User: How can a binder grip a surface that mixes greasy methionines and tryptophans with acidic side chains? The target is an RNA polymerase alpha subunit C-terminal domain-containing protein from Bacteroidota, and the binder is an 89-residue minibinder.

Target: MIMNKQAQTHPIATLETTVEFREACRKHGFETFEELLEIQSEDLTGKYCFSMHNLMEFVEIARKLGLEDEIKEGDWW

Starting binder: EFEIVRKFRKKVKGATDLKEILEPAVDFIEELREEREKYDADDLEEIFQEIFQILIDHGFDPKDKKVRIFFKNLLIEAKKIIEEKKAQQ

In silico complex, binder last:
């Protein structure tokens, strides 16, 4: 095995999304889905102003890409 | 029982995944924001506890990651409404 490579990045522009999701991402300069995965989910809805609709779309896209386990949910508390 | 909770329960009857809950949850939050003057902070906490219990009773497992993310963000919205209410005094 040559190297344990990073998973392929997924440009948001290539994903099947709602216009609202794409606009939420553009507003804050998110270009790849992996950038969203690095952010705790409560910061998406807080700091980055994602609606709950946007957040649940994010989760569904992650599930479809097989990346759901990489979502950061922060402290439950 | 609060009317807003009764409405949510009716809207989610028969739901089997969070996608079917999403629009009812958004409607619930928006209605709560519009009518927040009807409720004190204790009412709001009780309302959100009832909503969480409804989701649990539908079989949404709080140990499931997507359920936890949904619940946590719903709680965050609830806290915003409560804090806005306190700021109004």
């Amino acid at each position: 095995m040559i190297m344990n490579k990073q998973a392929q990045t997924h440009p948001i522009a290539t994903l099947e999304t709602t216009v609202e999701f794409r606009e939420a991402c553009r507003k804050h300069g998110f270009e790849t889905f992996e950038e969203l995965l690095e952010i705790q989910s409560e910061d998406l809805t807080g700091k980055y102003c994602f609606s709950m609709h946007n957040l649940m779309e994010f989760v569904e896209i992650a599930r479809k890409l097989g990346l759901e386990d990489e979502i950061k949910e922060g402290d439950w508390w | 029982e609060f009317e807003i909770v009764r409405k949510f329960r009716k809207k989610v009857k028969g739901a089997t995944d969070l996608k079917e809950i999403l629009e009812p949850a958004v409607d619930f939050i928006e209605e709560l924001r519009e009518e927040r003057e009807k409720y004190d902070a204790d009412d709001l906490e009780e309302i959100f506890q009832e909503i969480f219990q409804i989701l649990i009773d539908h079989g949404f497992d709080p140990k499931d990651k997507k359920v936890r993310i949904f619940f946590k963000n719903l709680l965050i919205e609830a806290k915003k409404i409560i804090e806005e209410k306190k700021a109004q005094q």

Model: It has to cover nonpolar atoms while leaving charged groups a partner or access to water. The starting design tries this with its second and fourth helices. All structures and effects on binding here are computed, not measured.

User: What does Lys72Asn do to the binder?

Model: The score is essentially unchanged, so the start remains the reference. Lysine forms a salt bridge with target Glu42, hydrogen-bonds to the backbone of Glu73 and Asp75, and lies against Trp76. Asparagine only grazes target Trp77, so those contacts seem dispensable at this stage.

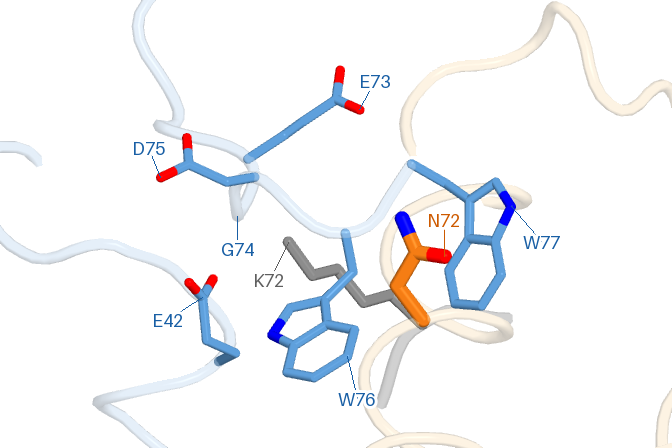
Lys72Asn near target Glu42, Trp76 and Trp77, with the old side chain gray, the new orange and target residues blue. Only one of the repeated predictions is pictured each time, with dashes for its possible hydrogen bonds; the discussion ignores those that don't recur across predictions.

User: And Lys66Asp + Lys80Ser?

Model: The predicted effect is negative, and no reliable complex emerges. Lys66 touches target Val59 near the like-charged Arg63, while Lys80 skims Thr45 and Gly46. Removing two positive charges and adding a negative one may suit this acidic target poorly.

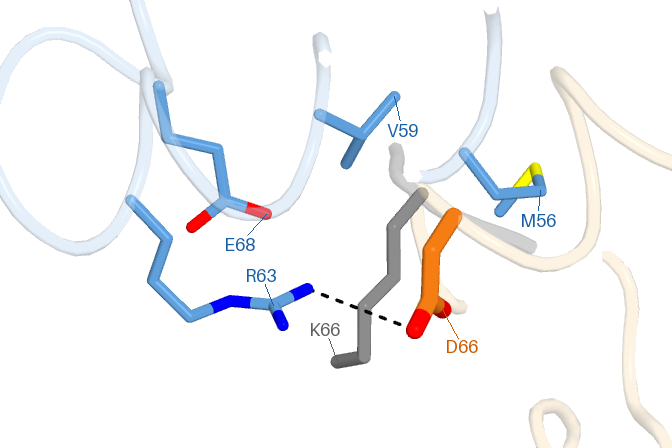
Lys66Asp beside target Met56, Val59, Arg63 and Glu68.

User: What about Leu22His + Lys65Asn?

Model: This mutant is inferior by the score, with its placement uncertain. Leu22 rests on target Met52, His53 and Met56, and Lys65 reaches the backbone of target Asp69 and Ile71. Histidine is more polar and asparagine shorter, so either could be responsible.

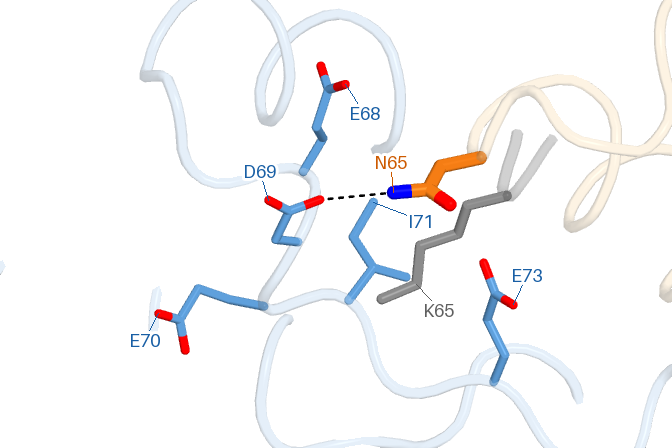
Lys65Asn beside target Asp69, Ile71 and Glu73.

User: How does Glu23Phe + Ile76Val fare?

Model: The modelled interface deteriorates, leaving no dependable pose. Phenylalanine cannot reproduce the hydrogen bond from Glu23 to target His53, and valine offers less surface than isoleucine to target Glu42.

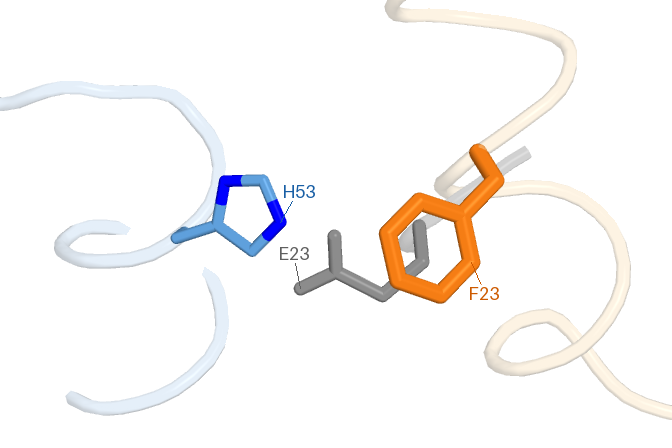
Glu23Phe beside target His53.

User: And Lys66Asp + Phe71Leu?

Model: The predicted effect is negative, again without a trustworthy pose. Phe71 loses the ring that meets target Trp76, but both mutants carrying Asp66 score lower, which casts suspicion on the charge reversal.

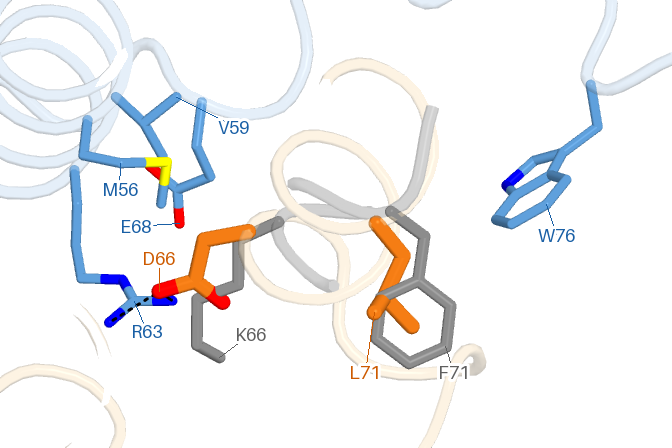
Lys66Asp + Phe71Leu with target Val59, Arg63 and Trp76.

User: What happens with Leu22Phe + Lys72Leu?

Model: It is inferior by the score, and its docking is unresolved. Leucine cannot make the lysine's polar bonds, yet Lys72Asn gives those up without cost. A ring crowding target Met52 and Met56 is therefore a plausible cause, though untested alone.

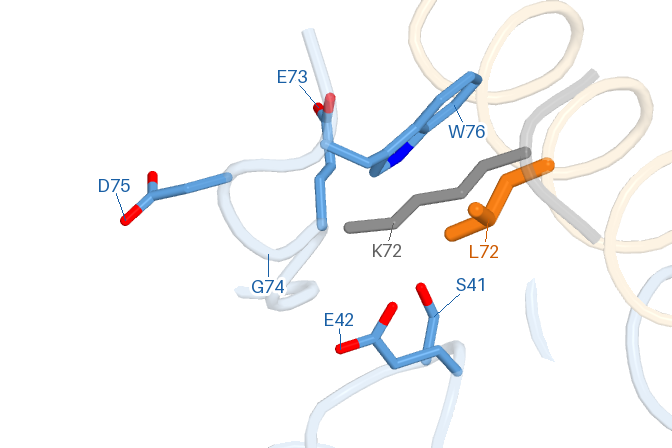
Lys72Leu among target Glu42, Glu73, Asp75 and Trp76.

User: And Glu23Asp + Phe70Tyr?

Model: The modelled interface deteriorates, with no credible arrangement. The shorter acid may miss target His53, while tyrosine brings a hydroxyl to where Phe70 meets the nonpolar target Met52 and Met56.

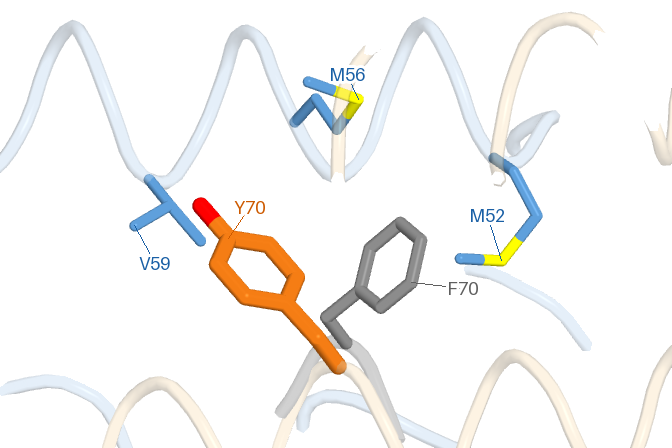
Phe70Tyr beside target Met52, Met56 and Val59.

User: What does Leu22Lys do alone?

Model: Its predicted effect is negative, and the binder finds no convincing position. This single mutation suggests that the patch around target Met52, His53 and Met56 suits leucine's hydrocarbon better than a charge that needs water.

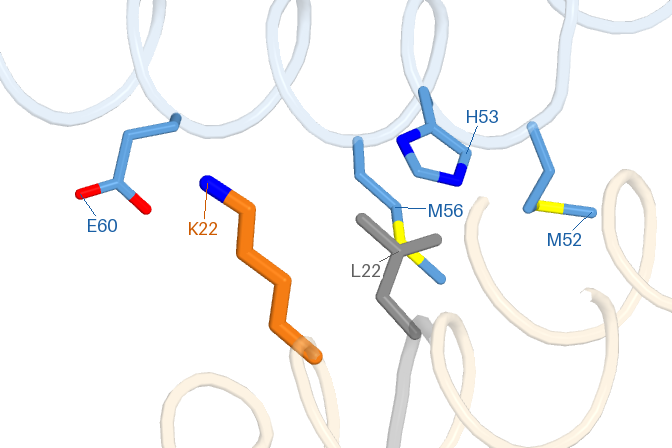
Leu22Lys beside target Met52, His53, Met56 and Glu60.

User: What about Val26Asp + Asn73Ser?

Model: The modelled interface improves greatly, and this becomes the reference. Val26 has no stable contact, whereas aspartate hydrogen-bonds to target His53 as binder Glu23 lets go. Asn73 bonds to target Thr45 and presses on Met52 and Leu55, while serine only brushes Thr45 and Met52. Binder Lys66 also gains a salt bridge with target Glu60. The smaller serine may let the helix settle, but the two mutations cannot be separated.

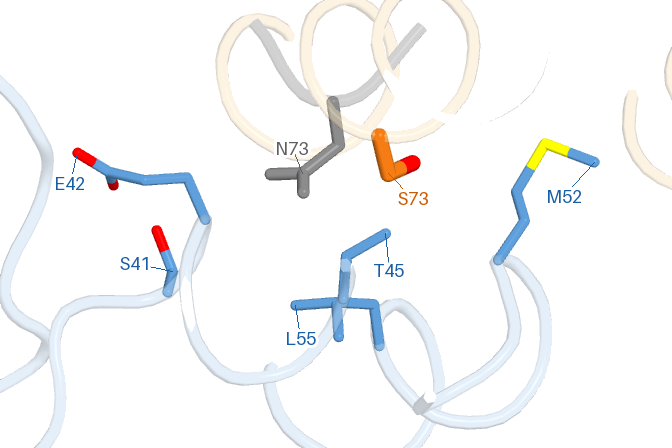
Asn73Ser beside target Thr45, Met52 and Leu55.

User: And Leu22Phe + Ser73Arg on that reference?

Model: The predicted effect is strongly negative, and the pose becomes unreliable. Both mutations enlarge side chains facing target Met52, so crowding is a reasonable inference.

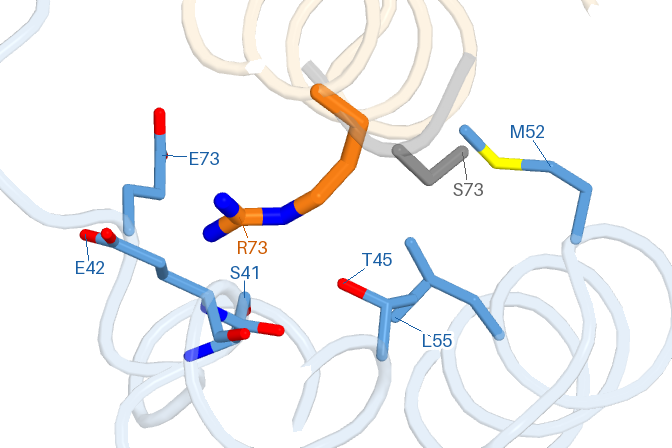
Ser73Arg near target Thr45, Met52 and Leu55.

User: What does Tyr39Phe do?

Model: It is superior by the score and is carried forward. Neither ring at this binder loop position has a lasting target contact. Binder Lys80 gains a hydrogen bond to the backbone of target Gly46, but the contacts do not reveal why removing the hydroxyl helps.

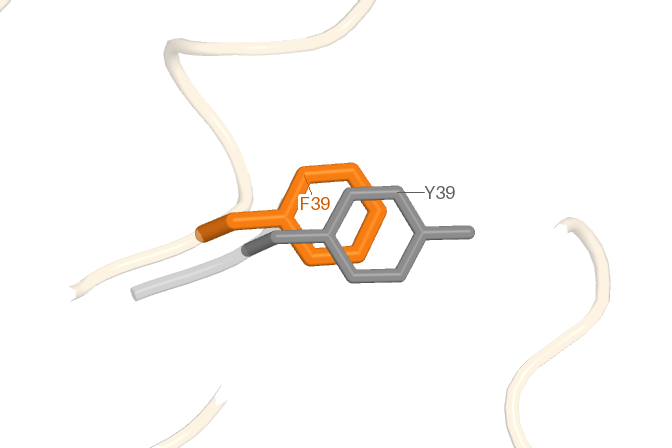
Tyr39Phe, with no target residue close enough to be drawn.

User: How about Glu23Ser + Glu77Leu?

Model: The modelled interface deteriorates, so the reference stands. Position 23 goes from no stable contact to grazing target His53. Glu77 lies against target Met52, but leucine only skims Thr45 and Gly46, and binder Lys80 loses a backbone bond to target Thr45. Extra hydrophobicity may be wasted when it misses the methionine.

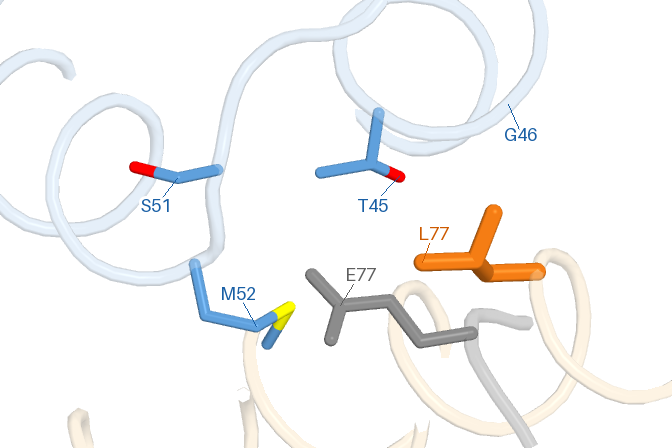
Glu77Leu near target Thr45, Gly46 and Met52.

User: And Phe52Arg + Phe70Leu?

Model: The predicted effect is positive, making this the reference. Binder Arg52 reaches target Trp77, which the phenylalanine does not. In the previous reference Phe70 touches only target Met56, whereas leucine also meets Met52 and Leu55. Binder Asp26 gains a bond to the backbone of target Met52. A branched chain may fit this patch better, though either mutation could explain the gain.

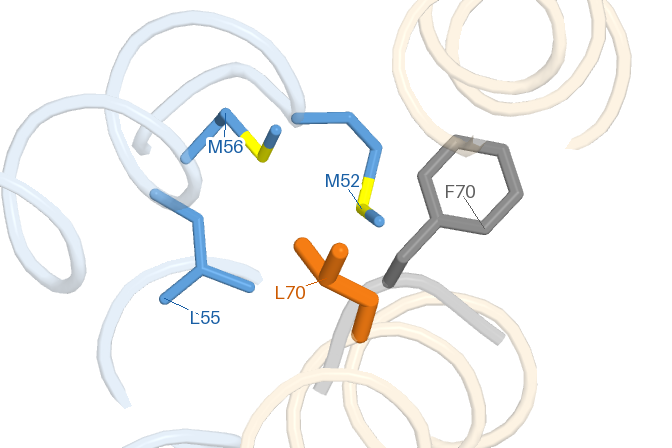
Phe70Leu against target Met52, Leu55 and Met56.

User: What about Leu22Val + Glu23Ser + Lys72Gly?

Model: That mutant is far inferior by the score. Valine keeps leucine's partners, and Ser23 gains a hydrogen bond to target His53. The conspicuous loss is Lys72, which in this reference pairs with target Glu73, bonds to the backbone of Gly74 and Trp76, and lies against both tryptophans. Glycine retains almost no contact and may also loosen the helix.

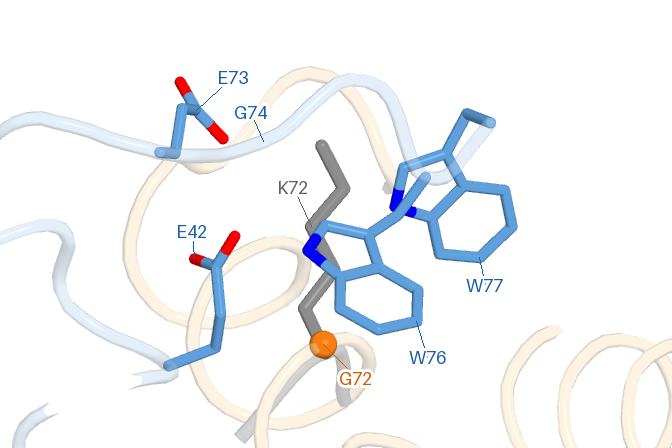
Lys72Gly near target Glu73, Gly74, Trp76 and Trp77.

User: And Arg68Ser + Phe71Leu + Ile76Ser?

Model: The modelled interface improves, and all three are kept. Ser68 replaces a salt bridge to target Glu73 with a hydrogen bond. Position 71 shifts from target Trp77 to Trp76, while Ser76 leaves that Trp76 but still meets target Glu42. Binder Glu45 now hydrogen-bonds to target Trp77, which binder Arg52 releases. Together, the smaller side chains may make room for the tryptophans.

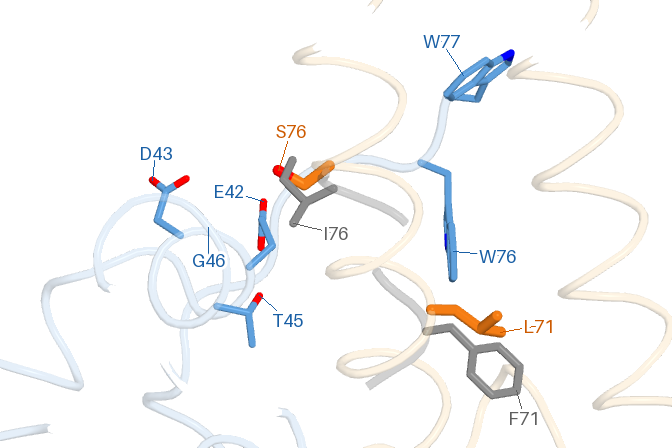
Ile76Ser + Phe71Leu near target Glu42, Trp76 and Trp77.

User: What does Leu70Phe + Lys72Gly + Leu75Ala do?

Model: The predicted effect is strongly negative. Phe70 adds target Met56 to its contact with Met52, but Gly72 gives up the bonds to target Glu73 and Gly74. Ala75 reaches only target Trp76, where leucine covers Trp77 too, and binder Glu45 loses its bond to that tryptophan. Stripping support from the target's tail probably contributes.

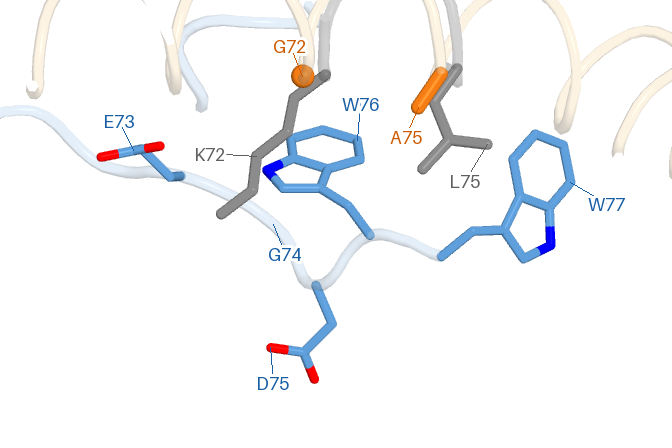
Lys72Gly + Leu75Ala beside target Glu73, Gly74, Trp76 and Trp77.

User: Which design is best overall?

Model: The one combining Val26Asp + Tyr39Phe + Phe52Arg + Arg68Ser + Phe70Leu + Phe71Leu + Asn73Ser + Ile76Ser. It is far superior to the start by the score, and its interface is predicted with confidence.

Final binder: EFEIVRKFRKKVKGATDLKEILEPADDFIEELREEREKFDADDLEEIFQEIRQILIDHGFDPKDKKVSILLKSLLSEAKKIIEEKKAQQ

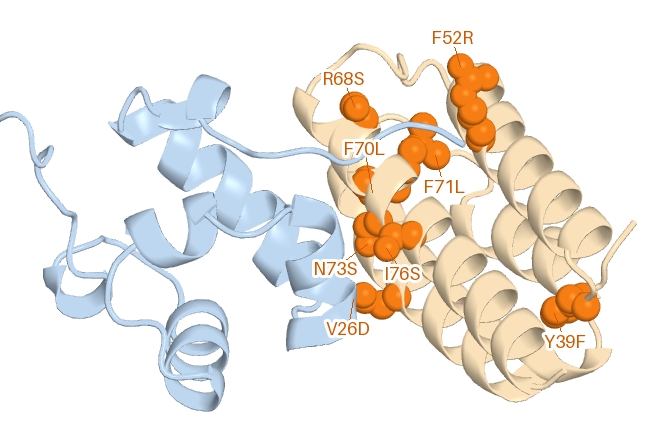
The final complex, with the target pale blue, the binder pale orange and side chains that differ from the start as orange spheres.

User: So what does this target want from a binder?

Model: The predictions favor aliphatic side chains at binder positions 22, 69 and 70, covering target Met52, Leu55, Met56 and Val59, with Asp26 bonding to the Met52 backbone. They favor small polar serines at binder positions 68, 73 and 76, facing target Glu73, Thr45 and Glu42. Binder Leu71, Leu75 and Glu45 hold the target's terminal tryptophans, while binder Lys65, Lys66 and Lys72 pair with target Glu60 and Glu73.

They disfavor lysine at binder position 22. With less certainty, since these mutations come with others, they also disfavor a ring at 22, an acid at 66, glycine at 72 and arginine at 73.